The starting design is a 65-residue minibinder that lays its first two helices against a largely helical face of the target, a B12-binding domain-containing protein from the Asgard group. Every structure and binding effect described here is computed, not measured.

Target: MLIGTVGGDVHDIGKSLVISLLQGQGYEILDLGSDVPPEEFLGKAKEFDPNIIGISGLMTMSISKMQETVNLLRTENVSSRIIVGGEILSKASCEMIGADDYAKDGWEGVKKINALIKNQRIGVD

Starting binder: SAELMLLIQFRRPARRVLADGERETPLGKTLVRVARRNAAAYRRQNPDDDSEDLRETIEVLARFD

A model of the two together, with the target as the first chain:
């Protein structure tokens, strides 16, 4: 899984919780850090071919950065499932961003990430 | 500190695991294991920390015994 925070130099504690729990489950996590531009998400996605890309945001302004990032990934035909995370998110903003799913907190995020992974391993019904 | 702030974040998920009856699930067990490991490490590095948030976190995790 590839994960990063758009914008901000401040600690993204929600992202840290997700990483801690997924690593505790034995998953390989590539954390891009904070203030990650769309081009870095794309470059790392092409390099590592992750099954899931997580995009975290701390502020309301993060929504536009998430949208820019998702638009670039979709335009470049990145096949990864995309989840956006942050307290500022809603179903409406997730749909506007174009992500596959959203979570408002880290626990919800881990549960949804696990569900996405399980569906991929099952493949076709 | 960043370590304390992360540790405190385990309170809500831990309470939800107890409330939802998920303590025996693989994810529930992982949560408790990871949270307890972080708590032990924090307390070793900060033995004089007596904050209410730290105490509450430890108390929630003790409910899994």
């Amino acid at each position: 899984m590839l994960i990063g925070t758009v914008g901000g130099d401040v600690h993204d504690i929600g992202k840290s919780l997700v990483i801690s729990l997924l690593q505790g489950q034995g998953y390989e996590i590539l954390d891009l850090g904070s203030d990650v531009p769309p081009e870095e998400f794309l470059g790392k996605a092409k390099e590592f071919d992750p099954n899931i890309i997580g995009i975290s945001g701390l502020m309301t302004m993060s929504i536009s950065k998430m949208q820019e990032t998702v638009n670039l990934l979709r335009t470049e035909n990145v096949s990864s499932r995309i989840i956006v995370g942050g307290e500022i998110l809603s179903k409406a903003s997730c749909e506007m961003i174009g992500a596959d799913d959203y979570a408002k907190d880290g626990w919800e995020g881990v549960k949804k990430i696990n569900a996405l992974i399980k569906n991929q391993r099952i493949g076709v019904d | 500190s960043a370590e304390l702030m992360l540790l405190i974040q385990f309170r809500r998920p831990a309470r939800r695991v107890l409330a939802d009856g998920e303590r025996e699930t693989p994810l529930g067990k992982t949560l408790v294991r990871v949270a307890r490991r972080n708590a032990a490490a924090y307390r070793r590095q900060n033995p004089d920390d007596d904050s209410e948030d730290l105490r509450e976190t430890i108390e929630v995790l003790a409910r899994f015994d």

The binder's first helix runs past the target's Ile13, Ser16 and Leu17 towards Trp107, while its second lies over Leu21, Gly24 and Gln25 and also reaches Trp107. Salt bridges join binder Arg16 to target Asp105 and binder Glu22 to target Lys111. Each mutant is built from the baseline, the best design so far, and compared with it.

Binder Pro13, in the first helix, rests on target Trp107. Does P13A make the binder stick better? Yes, predicted binding improves greatly, and this mutant becomes the baseline. Ala13 still rests on Trp107, and binder Gln9 now reaches target Leu17. Proline cannot donate a backbone hydrogen bond, so alanine probably steadies the helix while remaining small enough to fit.

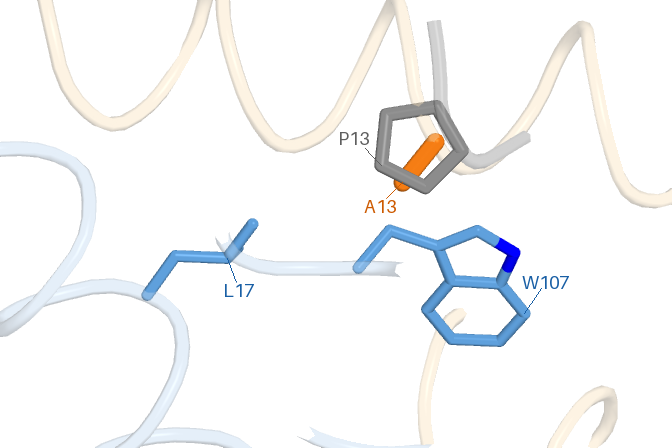
P13A beside target Leu17 and Trp107, with the old side chain gray, the new one orange and the target's residues blue. Throughout, dashed lines are the polar contacts of just the one model drawn; only those that persist from model to model count as bonds in the text.

One turn earlier, binder Phe10 lies against target Leu17 and Leu21. Is binding up, down or flat after F10T? Sharply down in the prediction, with no reliable bound arrangement. Threonine is short and partly polar, and probably cannot cover these leucines.

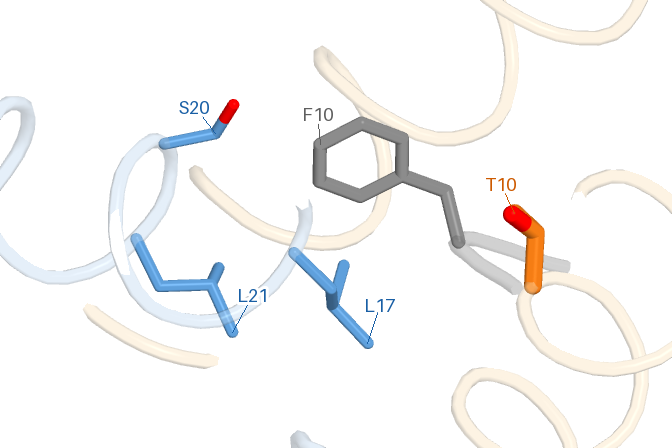
F10T with target Leu17, Ser20 and Leu21.

Binder Ala2 touches target His11, Phe10 covers the leucines, and Asn38 has no lasting contact. Are A2Q, F10M and N38R together favourable or unfavourable? They are predicted to be favourable, and all are carried into the new baseline. Gln2 adds a hydrogen bond to His11, Met10 keeps Leu17 but not Leu21, and Arg38 just grazes target Ser20. Binder Gln9 loses Leu17. The hydrogen bond may help, and methionine stays long and nonpolar, but no single change can take the credit.

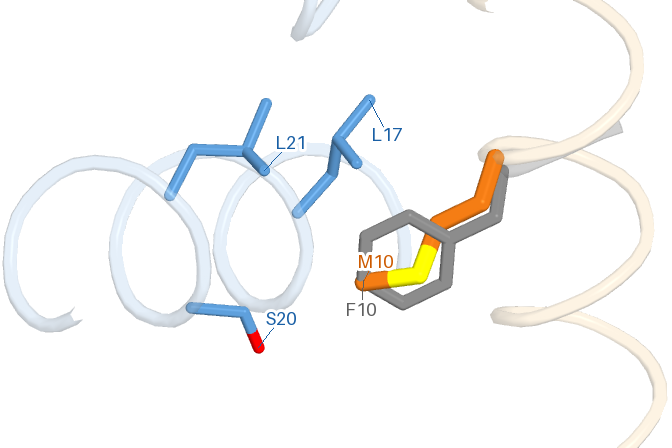
F10M with target Leu17, Ser20 and Leu21.

Binder Leu6 nestles among target Ile13, Ser16 and Leu17, Met10 touches Leu17, and Glu22 pairs with Lys111. Do L6Y, M10N and E22I make a weaker binder? Yes, a far weaker one is predicted, and its placement is uncertain. Tyrosine may crowd the site, asparagine puts a polar group by a leucine, and isoleucine cannot form the salt bridge. Any of these could be responsible.

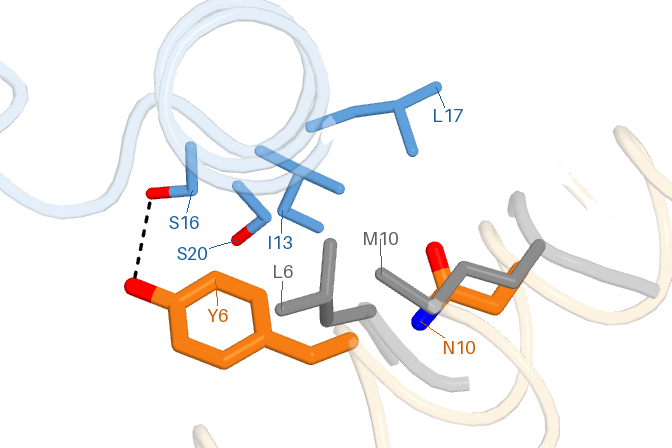
L6Y and M10N with target Ile13, Ser16, Leu17 and Ser20.

Binder Gln2 hydrogen-bonds to target His11, Val17 touches Trp107, and Leu31 spans Leu21 and Trp107. Do Q2F, V17I and L31E improve binding? No, predicted binding is much worse, and no convincing complex emerges. Burying a glutamate between nonpolar side chains is a likely cost, though phenylalanine also gives up the hydrogen bond and isoleucine adds bulk.

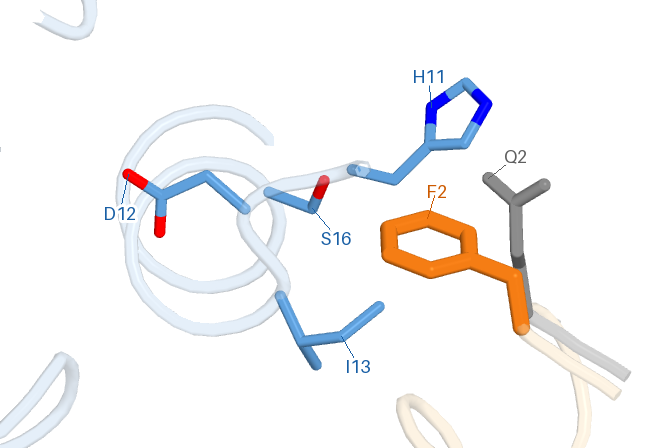
Q2F, laid onto the baseline's pose, with target His11, Asp12, Ile13 and Ser16.

Binder Met5 leans on target Ile13. Does the M5E mutant hold on as well as before? Yes, about as well in the prediction, so the baseline stays. Glu5 still touches Ile13, perhaps through its carbon stem while the charge faces water.

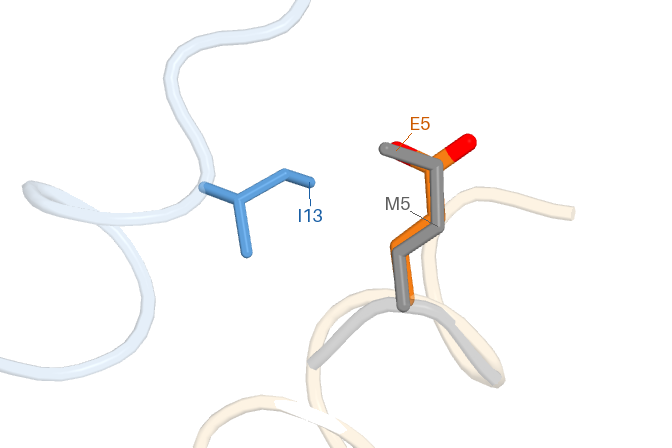
M5E with target Ile13.

Binder Glu24, Asn46 and Pro47 sit in loops without any steady hold on the target. Do E24D, N46T and P47G make the binder stick better? No, predicted binding stays roughly where it was. The replacements make no steady contacts either, which probably explains why.

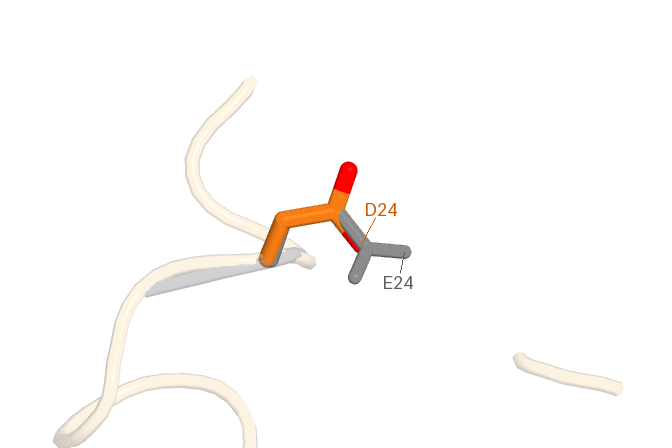
E24D, with no target residue close enough to draw.

Binder Thr30, in the second helix, sits over target Gly24 and Gln25. Is binding up, down or flat after T30Y? Far down, by prediction. Tyr30 keeps those contacts, reaches Leu21 and hydrogen-bonds to the backbone of Leu21 and Gln25, while binder Leu27 gains target Asn114. However, binder Leu6 loses Ile13, Arg33 loses its hydrogen bond to the Gly24 backbone, and Arg16 comes near the like-charged target Lys111. The large ring seems to shift the whole binder, so local gains come at a cost elsewhere.

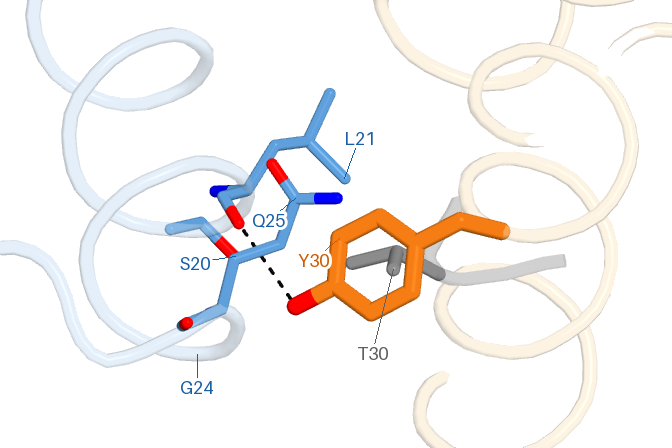
T30Y with target Ser20, Leu21, Gly24 and Gln25.

Binder Glu59, in the third helix, has no regular contact with the target. Is E59A favourable or unfavourable? Neither; it looks neutral in the prediction. Ala59 also stays clear of the target, so the lost charge apparently matters little.

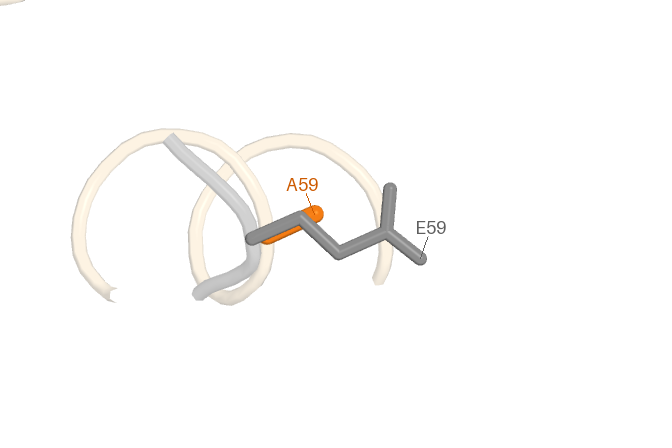
E59A, with no target residue near enough to show.

Binder Met5 touches target Ile13, Ala13 touches Trp107, and Leu27 lies among Trp107, Val110 and Lys111. Do M5F, A13P and L27I make a weaker binder? Yes, much weaker as modelled, with no dependable fit. Restoring proline undoes the earlier gain and is the natural suspect, although the new ring at 5 and altered branching at 27 may contribute.

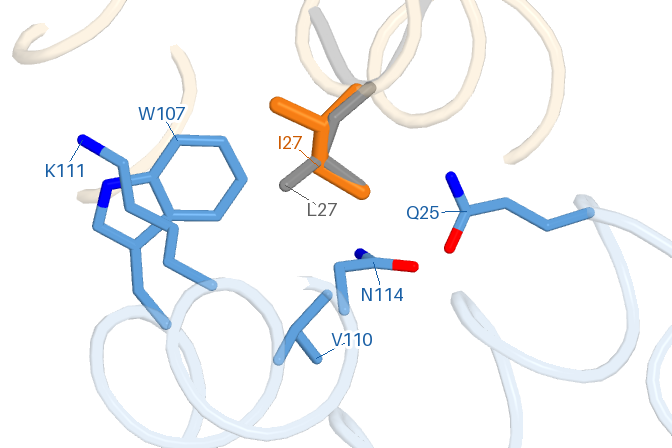
L27I with target Gln25, Trp107, Val110, Lys111 and Asn114.

Binder Leu6 fills the space by target Ile13, Ser16 and Leu17. Does L6G improve binding? No, predicted binding falls steeply, and the binder finds no clear seat. Glycine removes the side chain and tends to loosen helices, and both effects probably hurt.

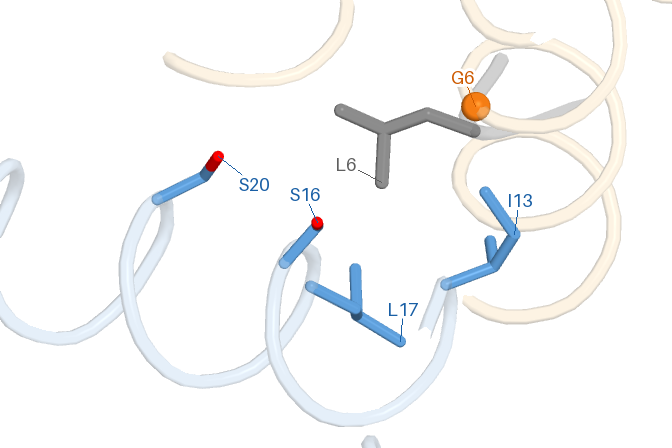
L6G, laid onto the baseline's pose, with target Ile13, Ser16, Leu17 and Ser20.

Binder Gln2 bonds to target His11, Leu6 contacts Ile13, Ser16 and Leu17, and Val17 meets Trp107. With Q2E, L6T and V17I, does the binder hold on as well as before? No, it is predicted to hold far less well. Glu2 hydrogen-bonds to His11 and Ser16, Ile17 keeps Trp107, and binder Arg38 bonds to target Ser20, but Thr6 touches only Ser16. The added polar bonds apparently cannot make up for the lost nonpolar packing, though the changes are not separated.

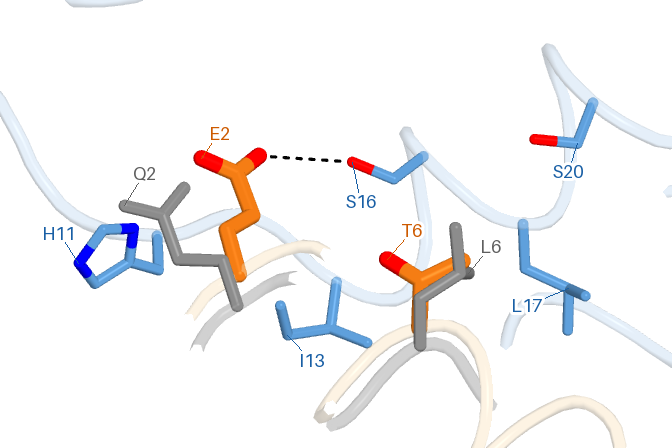
L6T and Q2E with target His11, Ile13, Ser16, Leu17 and Ser20.

Binder Asp48 lies in a loop with no persistent target contact. Does D48G make the binder stick better? No, computed binding is about the same. Gly48 stays off the interface too, where extra flexibility seems harmless.

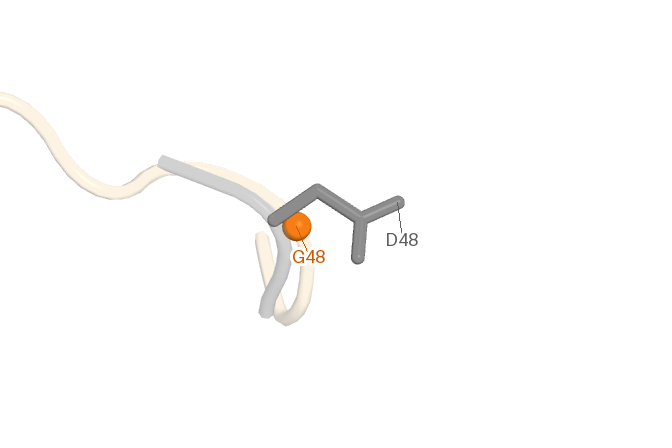
D48G, with no target residue within drawing range.

Binder Gln9 rests against target Ile13. Is binding up, down or flat after Q9M? Flat in the prediction, so Gln9 stays. Met9 keeps Ile13 and adds Gly14, and binder Gln2 also reaches Ile13. The contacts do not explain why this brings no gain.

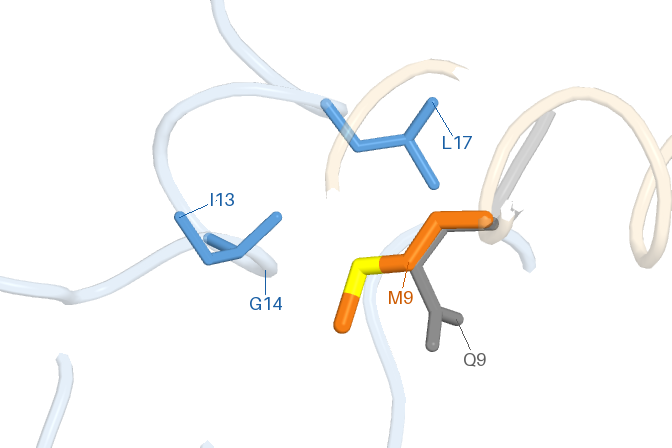
Q9M with target Ile13, Gly14 and Leu17.

Binder Leu6 sits against target Ile13, Ser16 and Leu17, Val17 against Trp107, and Glu22 beside Lys111. Are L6M, V17I and E22D favourable or unfavourable? Strongly unfavourable, the prediction says. Met6 loses Ile13, and the shorter Asp22 loses the salt bridge. Ile17 keeps Trp107 and binder Arg38 bonds to Ser20, but binder Arg16 approaches the positive Lys111. Even conservative changes may spoil shape and reach. V17I, never tried alone, could share the blame.

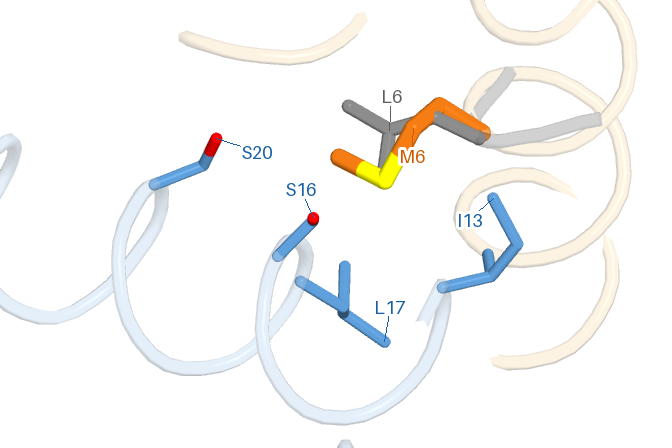
L6M with target Ile13, Ser16, Leu17 and Ser20.

Binder Gln2 bonds to target His11, Met5 touches Ile13, and Thr30 covers Gly24 and Gln25. Do Q2R, M5Q and T30V make a weaker binder? Yes, predicted binding is weaker. Arg2 still touches His11 but hydrogen-bonds to the backbone of target Val10 instead, while Gln5 and Val30 keep their predecessors' contacts. The lost His11 bond or the missing threonine hydroxyl may matter, but the cause is unresolved.

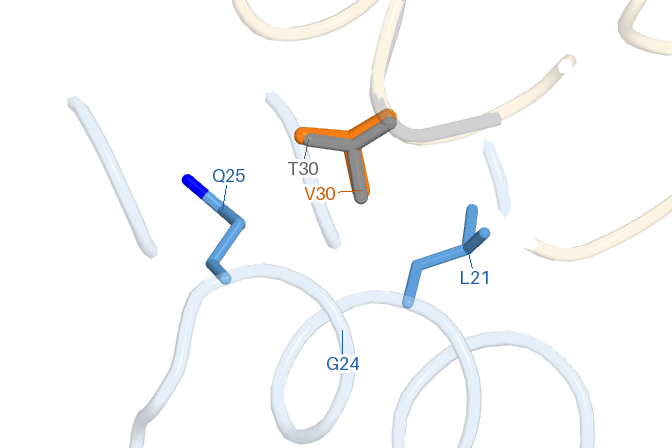
T30V with target Leu21, Gly24 and Gln25.

The best design overall carries A2Q, F10M, P13A and N38R. It is predicted to bind far better than the start, with a confidently modelled interface.

Final binder: SQELMLLIQMRRAARRVLADGERETPLGKTLVRVARRRAAAYRRQNPDDDSEDLRETIEVLARFD

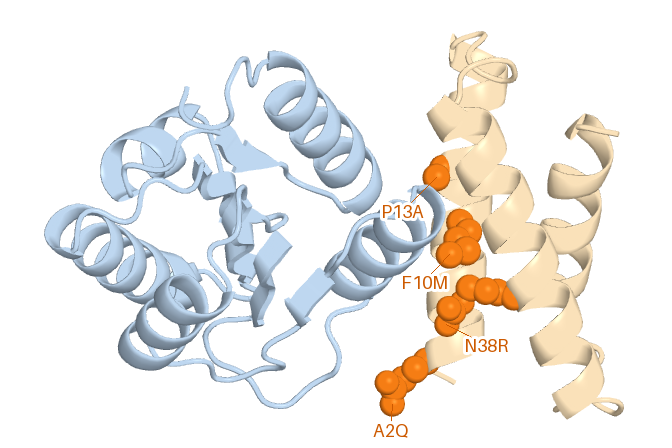
The final complex, with the target pale blue, the binder pale orange and side chains that differ from the start as orange spheres.

For this target, the predictions favor closely fitting nonpolar side chains on intact helices: leucine at binder position 6 against target Ile13 and Leu17, methionine or phenylalanine at 10 against Leu17, and alanine at 13 against Trp107. Binder Val17, Leu27 and Leu31 complete the packing around Trp107, and Val34 covers Leu21, though none is tested alone. The favored design also keeps a compact threonine at 30 and polar links from binder Gln2 to His11, Arg16 to Asp105, Glu22 to Lys111 and Arg33 to the Gly24 backbone.

Positions 5 and 9 allow some variety, and the changes tried away from the interface make little predicted difference. The predictions argue against proline at 13, short side chains at 6 or 10, a bulky ring at 30 and, less certainly, a charge at 31 or the loss of the Glu22 salt bridge.